# Fitting a nanobody to the helices of FliJ

The surface this nanobody covers on the flagellar protein FliJ is helical, with aromatic rings and leucines lying among charged and polar side chains. All structures and binding outcomes here are predictions from computer models of the two proteins together, rather than measurements.

Target sequence: MNARSTRLQPLQQLASLREDEALRSLAGSERQAAEQAARLRELQRYIEDYSNAMPAQATPALLGNRHAFLARLREAEAYQRRAVEQAQASSEVERARYLLKRRDSGTLEQLAASYRAQERAQAERRSQKELDEIALRRAPTPL

Starting nanobody: QVQLVESGGGLVQPGRSLRLSCAASGYIGSFLVSAWYRQAPGKQRELVASIISNDITDYADSVKGRFTISRDNGKNTVYLQMNSLKPEDTAVYYCNVGAGEYWGQGTQVTVSS

In silico complex, binder last:
Amino acid sequence: MNARSTRLQPLQQLASLREDEALRSLAGSERQAAEQAARLRELQRYIEDYSNAMPAQATPALLGNRHAFLARLREAEAYQRRAVEQAQASSEVERARYLLKRRDSGTLEQLAASYRAQERAQAERRSQKELDEIALRRAPTPL
Amino acid sequence: QVQLVESGGGLVQPGRSLRLSCAASGYIGSFLVSAWYRQAPGKQRELVASIISNDITDYADSVKGRFTISRDNGKNTVYLQMNSLKPEDTAVYYCNVGAGEYWGQGTQVTVSS
Repeated sequence: MNARSTRLQPLQQLASLREDEALRSLAGSERQAAEQAARLRELQRYIEDYSNAMPAQATPALLGNRHAFLARLREAEAYQRRAVEQAQASSEVERARYLLKRRDSGTLEQLAASYRAQERAQAERRSQKELDEIALRRAPTPL
Repeated sequence: QVQLVESGGGLVQPGRSLRLSCAASGYIGSFLVSAWYRQAPGKQRELVASIISNDITDYADSVKGRFTISRDNGKNTVYLQMNSLKPEDTAVYYCNVGAGEYWGQGTQVTVSS
């Protein structure tokens, strides 16, 4: 059984494996982006709460220490914003890779289906020709 | 569902040390913000220590130099090392993660002769 459609099966299997690998990689990158976004929201919430907890009376030293601490938190926020952006960009790249693998897999499936249709039609033509030859031999002769 | 379990509290003499632990379960990732609070009888709950990004820490003035907050993201656990304990440190200590989102049940620390 070395029909064209059968010879495609190893290629279809390889394309399917590559598509599955790309899908798993995409899912992983999407989880990473969601985790980074959640961490950013945590930090933003902490900064907001800390900022709202201003003491009623404070010395210049206390206010200076508070300002320095907030500056460190805002630097951490800026870093986390970049981490979110990087994770989102990576997810966009992985999505594009997945869609290309899915297209490859779909192209091979369409080609295999076309070959199977051609092979079925050829087999049907051969079978009909054989039946026609049998019917001609059995045709009644005039009397 | 996230669950926090504090441990390490107890009765100790002044000047001694305790290490509190807070283990988080039911959460896949790690928290960026973790903190310890305490509440003495008849008093309001107060922030004792907080840790952000494993390297940004803040402490209440009353515990600076004596307490150290840390965490192990591999075990999803937050620690509070309490050295040179004083009777004034007597309180129920609560673990908090997710910047106020999740709270533990509390562990009693009593510092008494």

Each mutant is built on, and compared with, the best design so far, called the baseline. Mutations are always in the binder, whose binding loops are CDR1, CDR2 and CDR3. Numbering runs sequentially along each chain, without an antibody scheme.

## 1. F31Y+V33I

Problem: What do two slightly larger CDR1 side chains do?

Solution: Computed binding goes up, and this mutant becomes the baseline. Binder Tyr31 rests against target Glu42, as phenylalanine did. The extra carbon of binder Ile33 reaches target Leu43, possibly improving hydrophobic packing, though either mutation could be responsible.

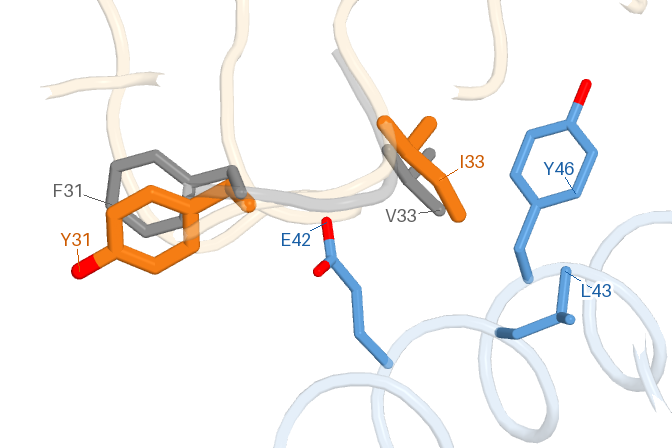
F31Y+V33I beside target Glu42, Leu43 and Tyr46, with old side chains gray, new ones orange and target residues blue. In every panel, a dashed line is a polar contact in that particular model; a bond that most other predictions lack is treated as absent in the text.

## 2. A99G

Problem: Does one methyl group in CDR3 matter?

Solution: A99G is predicted to be damaging. Alanine lies against target Tyr46, while glycine loses that contact and probably loosens the loop.

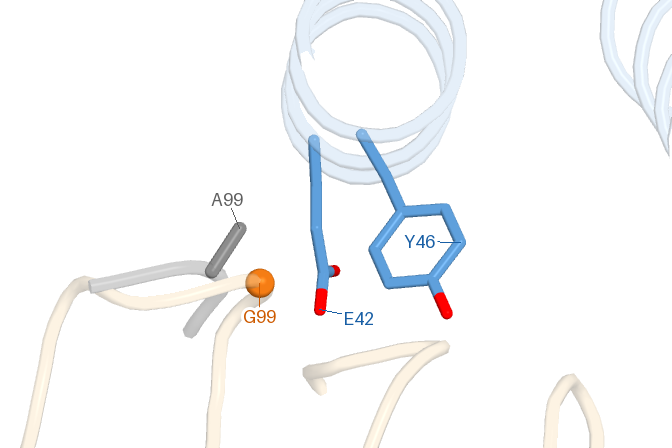
A99G near target Glu42 and Tyr46.

## 3. I33V+S50G

Problem: What if valine returns and CDR2 gains a glycine?

Solution: The pair comes out behind in the prediction. Valine no longer reaches target Leu43, and glycine gives up serine's hydrogen bond and packing with target Tyr46. Neither loss can be singled out as the cause.

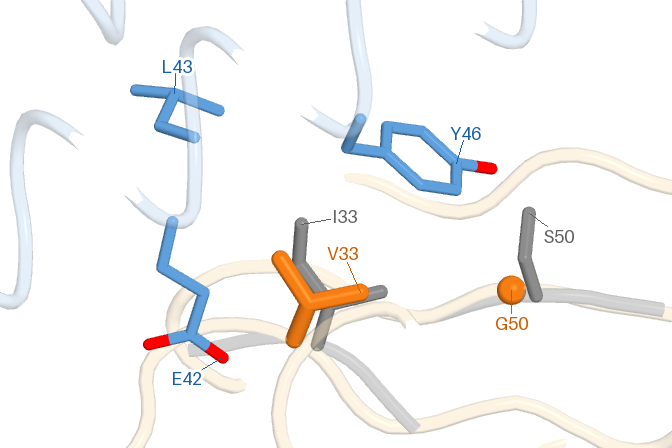
I33V+S50G with target Glu42, Leu43 and Tyr46.

## 4. D58N

Problem: How does an amide compare with an acid in CDR2?

Solution: Predicted affinity increases, and D58N is carried forward. Both side chains sit against target Phe69, so the likely explanation is that a neutral group is easier to bury beside this ring than a charged one.

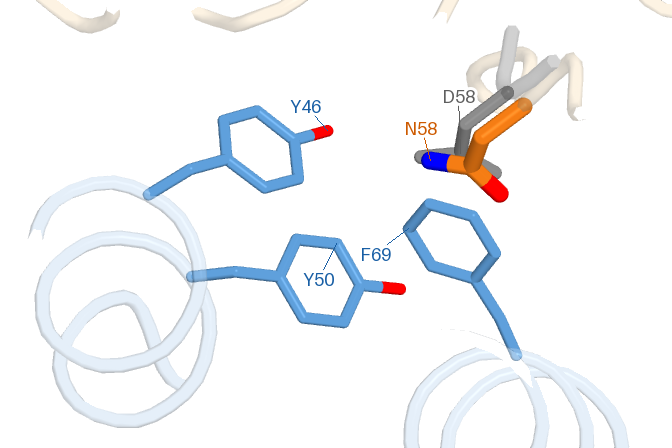
D58N beside target Tyr46, Tyr50 and Phe69.

## 5. I33V+S50P+I52V

Problem: What happens when two isoleucines shrink and proline enters CDR2?

Solution: This is a better predicted binder and the new baseline. Binder Pro50 meets target Phe69 in place of Tyr46, while the valines make fewer contacts than the isoleucines did. Elsewhere, binder Thr57 and Asn58 gain hydrogen bonds to target Arg72 and Asn65, and binder Leu32 reaches target Gln80, although a salt bridge to target Arg45 disappears. The benefit may come from the whole interface resettling.

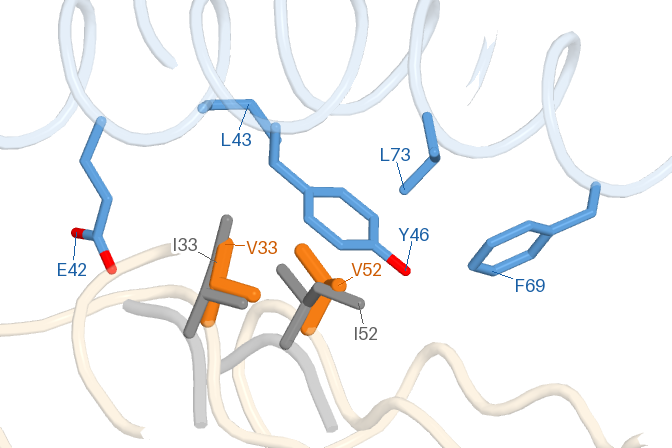
I33V+I52V among target Glu42, Leu43, Tyr46, Phe69 and Leu73.

## 6. S30V

Problem: Does a nonpolar side chain at CDR1 position 30 make a difference?

Solution: S30V is predicted to be tolerated, with no gain, so the baseline stays. This position hydrogen-bonds to target Arg39 through its backbone, which valine also supplies.

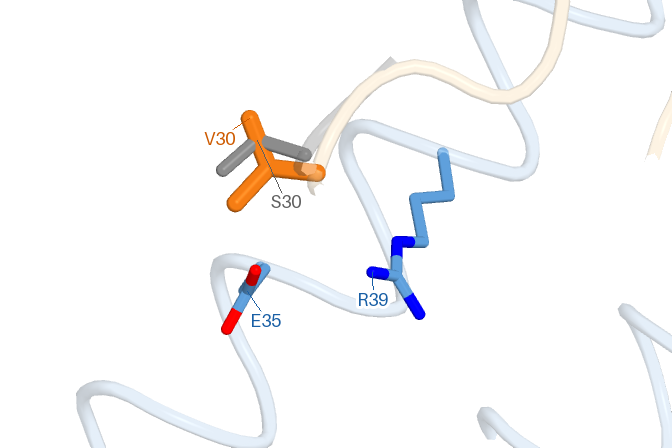
S30V near target Glu35 and Arg39.

## 7. Y31G+A99N

Problem: What follows from removing a CDR1 ring and adding a CDR3 amide?

Solution: Computed binding goes down. Binder Gly31 only grazes target Glu42, and backbone hydrogen bonds to target Arg39 and Arg45 are lost. New contacts, including a hydrogen bond from binder Asn99 to target Asp49, apparently cannot compensate.

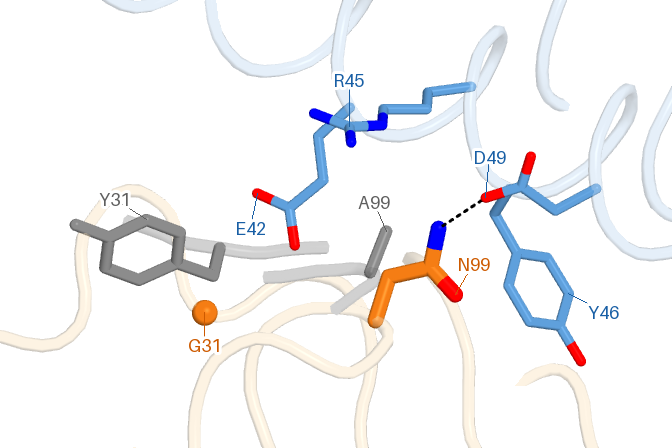
Y31G+A99N with target Glu42, Arg45, Tyr46 and Asp49.

## 8. P50Y+N58Q+A99Y

Problem: How do larger side chains fare across CDR2 and CDR3?

Solution: Predicted affinity decreases sharply. The model finds no reliable placement for the binder, so contacts cannot explain the result. Two tyrosines replacing compact residues may overcrowd the interface.

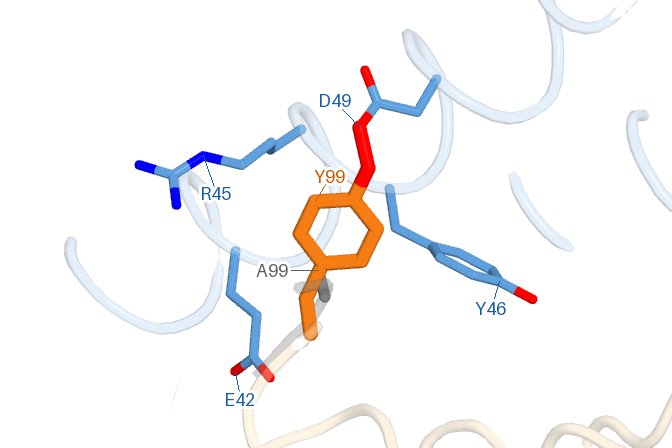
A99Y beside target Glu42, Arg45, Tyr46 and Asp49.

## 9. G29S+I56L+N58D

Problem: What if aspartate returns alongside two modest swaps?

Solution: The mutant is a poorer predicted binder. Binder Leu56 picks up target Leu73 as binder Val52 lets go of it. Aspartate loses the hydrogen bond to target Asn65 and puts charge back beside Phe69, a plausible cost given mutant 4.

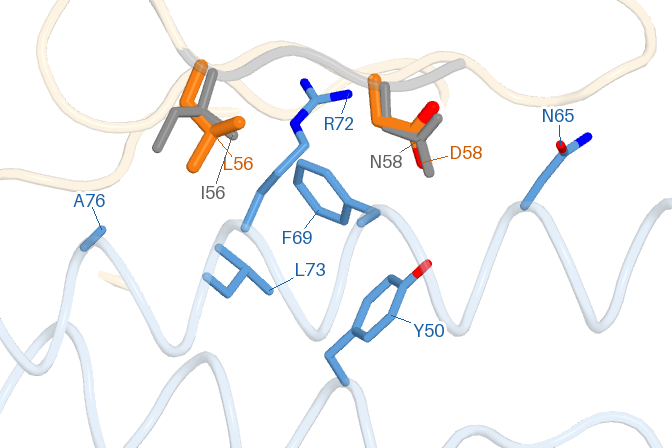
I56L+N58D near target Asn65, Phe69, Arg72 and Leu73.

## 10. G29N+V33L+T57I

Problem: What does extra bulk in CDR1 and CDR2 do?

Solution: This combination comes out far behind in the prediction. Binder Leu33 keeps its backbone bond to target Glu42 but stops packing against it. Binder Ile57 and Ala99 lose backbone bonds to target Arg72 and Arg45, respectively, suggesting that the loops shift.

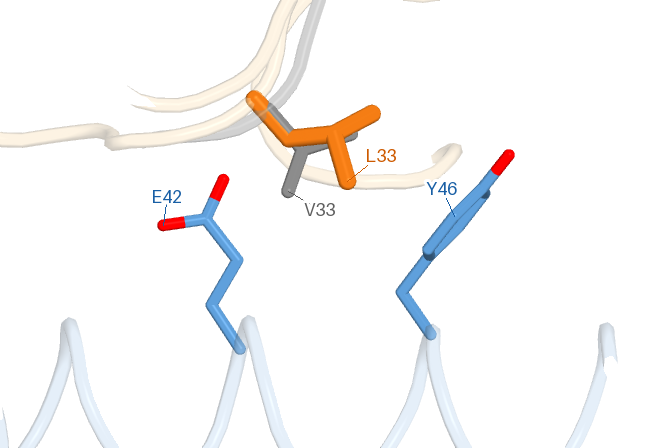
V33L with target Glu42 and Tyr46.

## 11. S30Y+N58V

Problem: How do tyrosine and valine compare with two small polar residues?

Solution: Computed binding is about level, and the baseline stands. Binder Tyr30 adds contact with target Glu35. Binder Val58 stays against target Phe69 without bonding to Asn65, hinting that neutrality matters more here than that bond, unless the tyrosine offsets a loss.

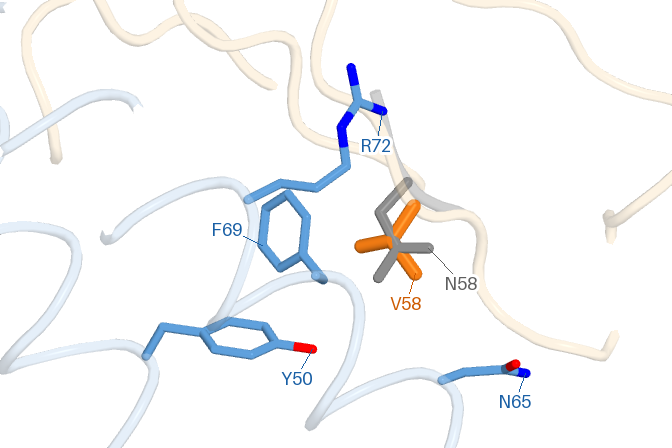
N58V beside target Tyr50, Asn65, Phe69 and Arg72.

## 12. Y31R+L32Q+A99K

Problem: What do long polar side chains bring to CDR1 and CDR3?

Solution: Predicted affinity decreases. Binder Lys99 forms a salt bridge with target Asp49, and binder Gln32 hydrogen-bonds to target Arg39. However, leucine's packing against target Leu43 and Gln80 goes, along with several backbone bonds. The new polar pairs may not repay the cost of shedding water.

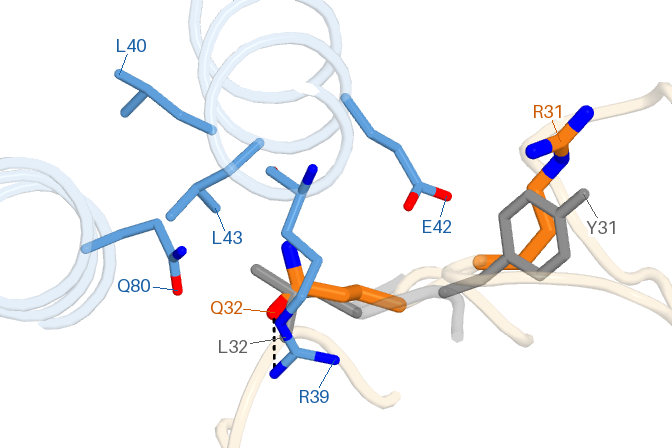
Y31R+L32Q among target Arg39, Glu42, Leu43 and Gln80.

## 13. Y31E+I56T+Y59I

Problem: What happens with an acid in CDR1 and two smaller CDR2 residues?

Solution: The trio is predicted to be severely damaging, and no dependable complex emerges. Judging from the old contacts, glutamate may repel target Glu42, while threonine would offer less hydrophobic surface to target Phe69.

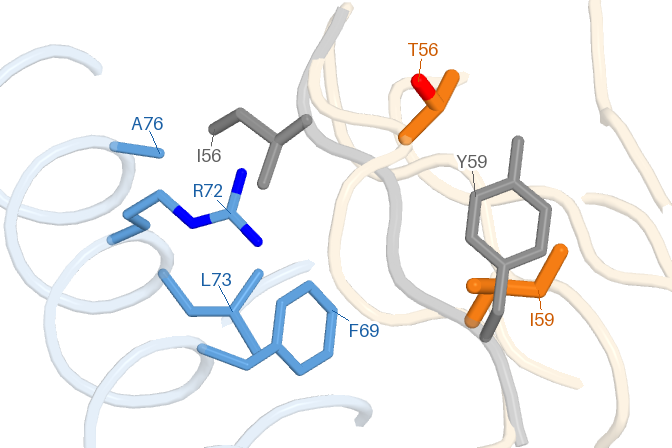
I56T+Y59I laid onto the baseline's pose, near target Phe69, Arg72, Leu73 and Ala76.

## 14. S30E+S53R+G98T

Problem: What comes of two new charges and a branched CDR3 residue?

Solution: Computed binding falls, despite a salt bridge from binder Glu30 to target Arg39. Binder Arg53 hardly engages the target. Binder Thr98 meets target Glu42 as binder Tyr31 leaves it, and lost backbone bonds to target Arg39 and Arg45 may outweigh the gains.

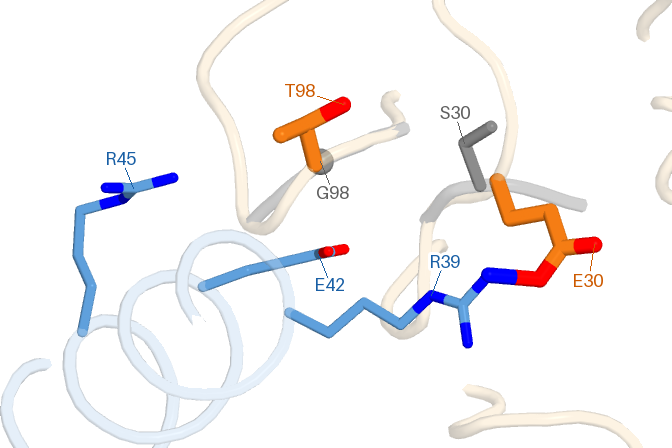
S30E+G98T with target Arg39, Glu42 and Arg45.

## 15. S30P+V33D

Problem: How does CDR1 respond to proline and aspartate?

Solution: This is a much poorer predicted binder, with a placement too uncertain to interpret. Aspartate would put negative charge where valine touches target Glu42 and Tyr46, and proline could distort the loop.

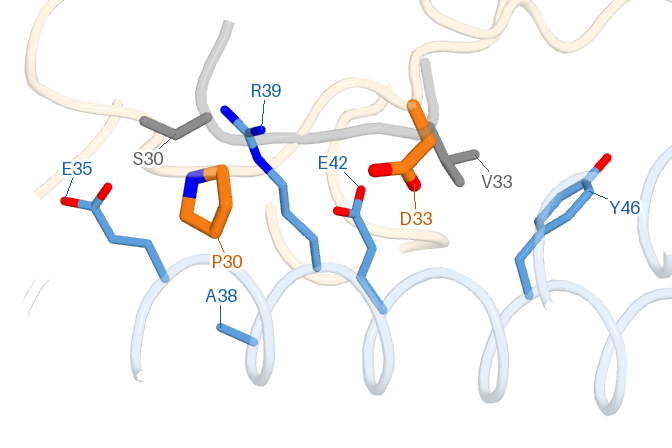
S30P+V33D superimposed on the baseline's pose, beside target Arg39, Glu42 and Tyr46.

## 16. S30G+S53N

Problem: What if two loop serines become glycine and asparagine?

Solution: Predicted affinity is essentially unchanged, and the baseline is kept. Binder Gly30 loses its backbone bond to target Arg39, suggesting that this bond alone is dispensable. Binder position 53 remains at the fringe of the interface.

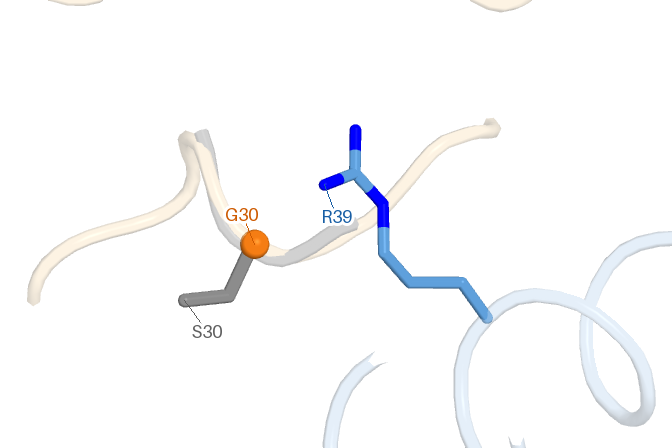
S30G beside target Arg39.

## What FliJ wants from a binder

The best design is mutant 5, which carries F31Y+S50P+I52V+D58N relative to the start and comes out far ahead of it in the prediction, with a confidently modeled interface.

Final sequence: QVQLVESGGGLVQPGRSLRLSCAASGYIGSYLVSAWYRQAPGKQRELVAPIVSNDITNYADSVKGRFTISRDNGKNTVYLQMNSLKPEDTAVYYCNVGAGEYWGQGTQVTVSS

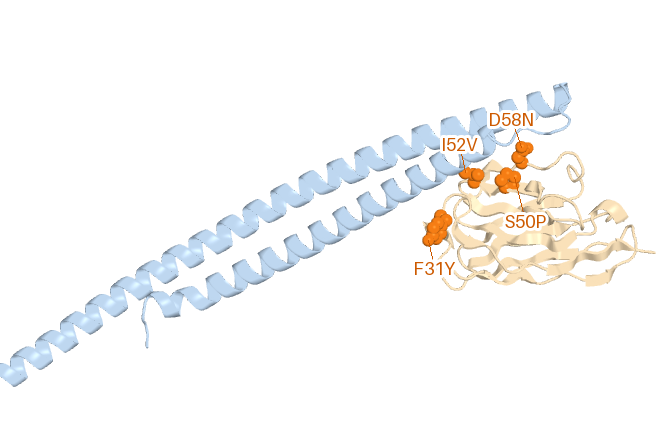
The final complex, with the target pale blue, the binder pale orange and side chains that differ from the start as orange spheres.

In CDR1, the predictions favor an aromatic residue at 31 against target Glu42, leucine at 32 against target Arg39, Leu43 and Gln80, and valine or isoleucine at 33 beside target Tyr46. Binder position 30 accepts varied side chains.

In CDR2, they favor nonpolar Pro50, Val52 and Ile56 over the patch formed by target Phe69 and Leu73, plus a compact, uncharged residue at binder position 58. In CDR3, small Gly98 and Ala99 present their backbones to target Arg45, with the alanine methyl against target Tyr46. The preferences at binder positions 58 and 99 have support from single mutations, while most others are inferred from combinations.

The predictions argue against negative charge at binder positions 31, 33 and 58, bulky rings at 50 and 99, and new salt bridges gained at the expense of existing packing and backbone hydrogen bonds.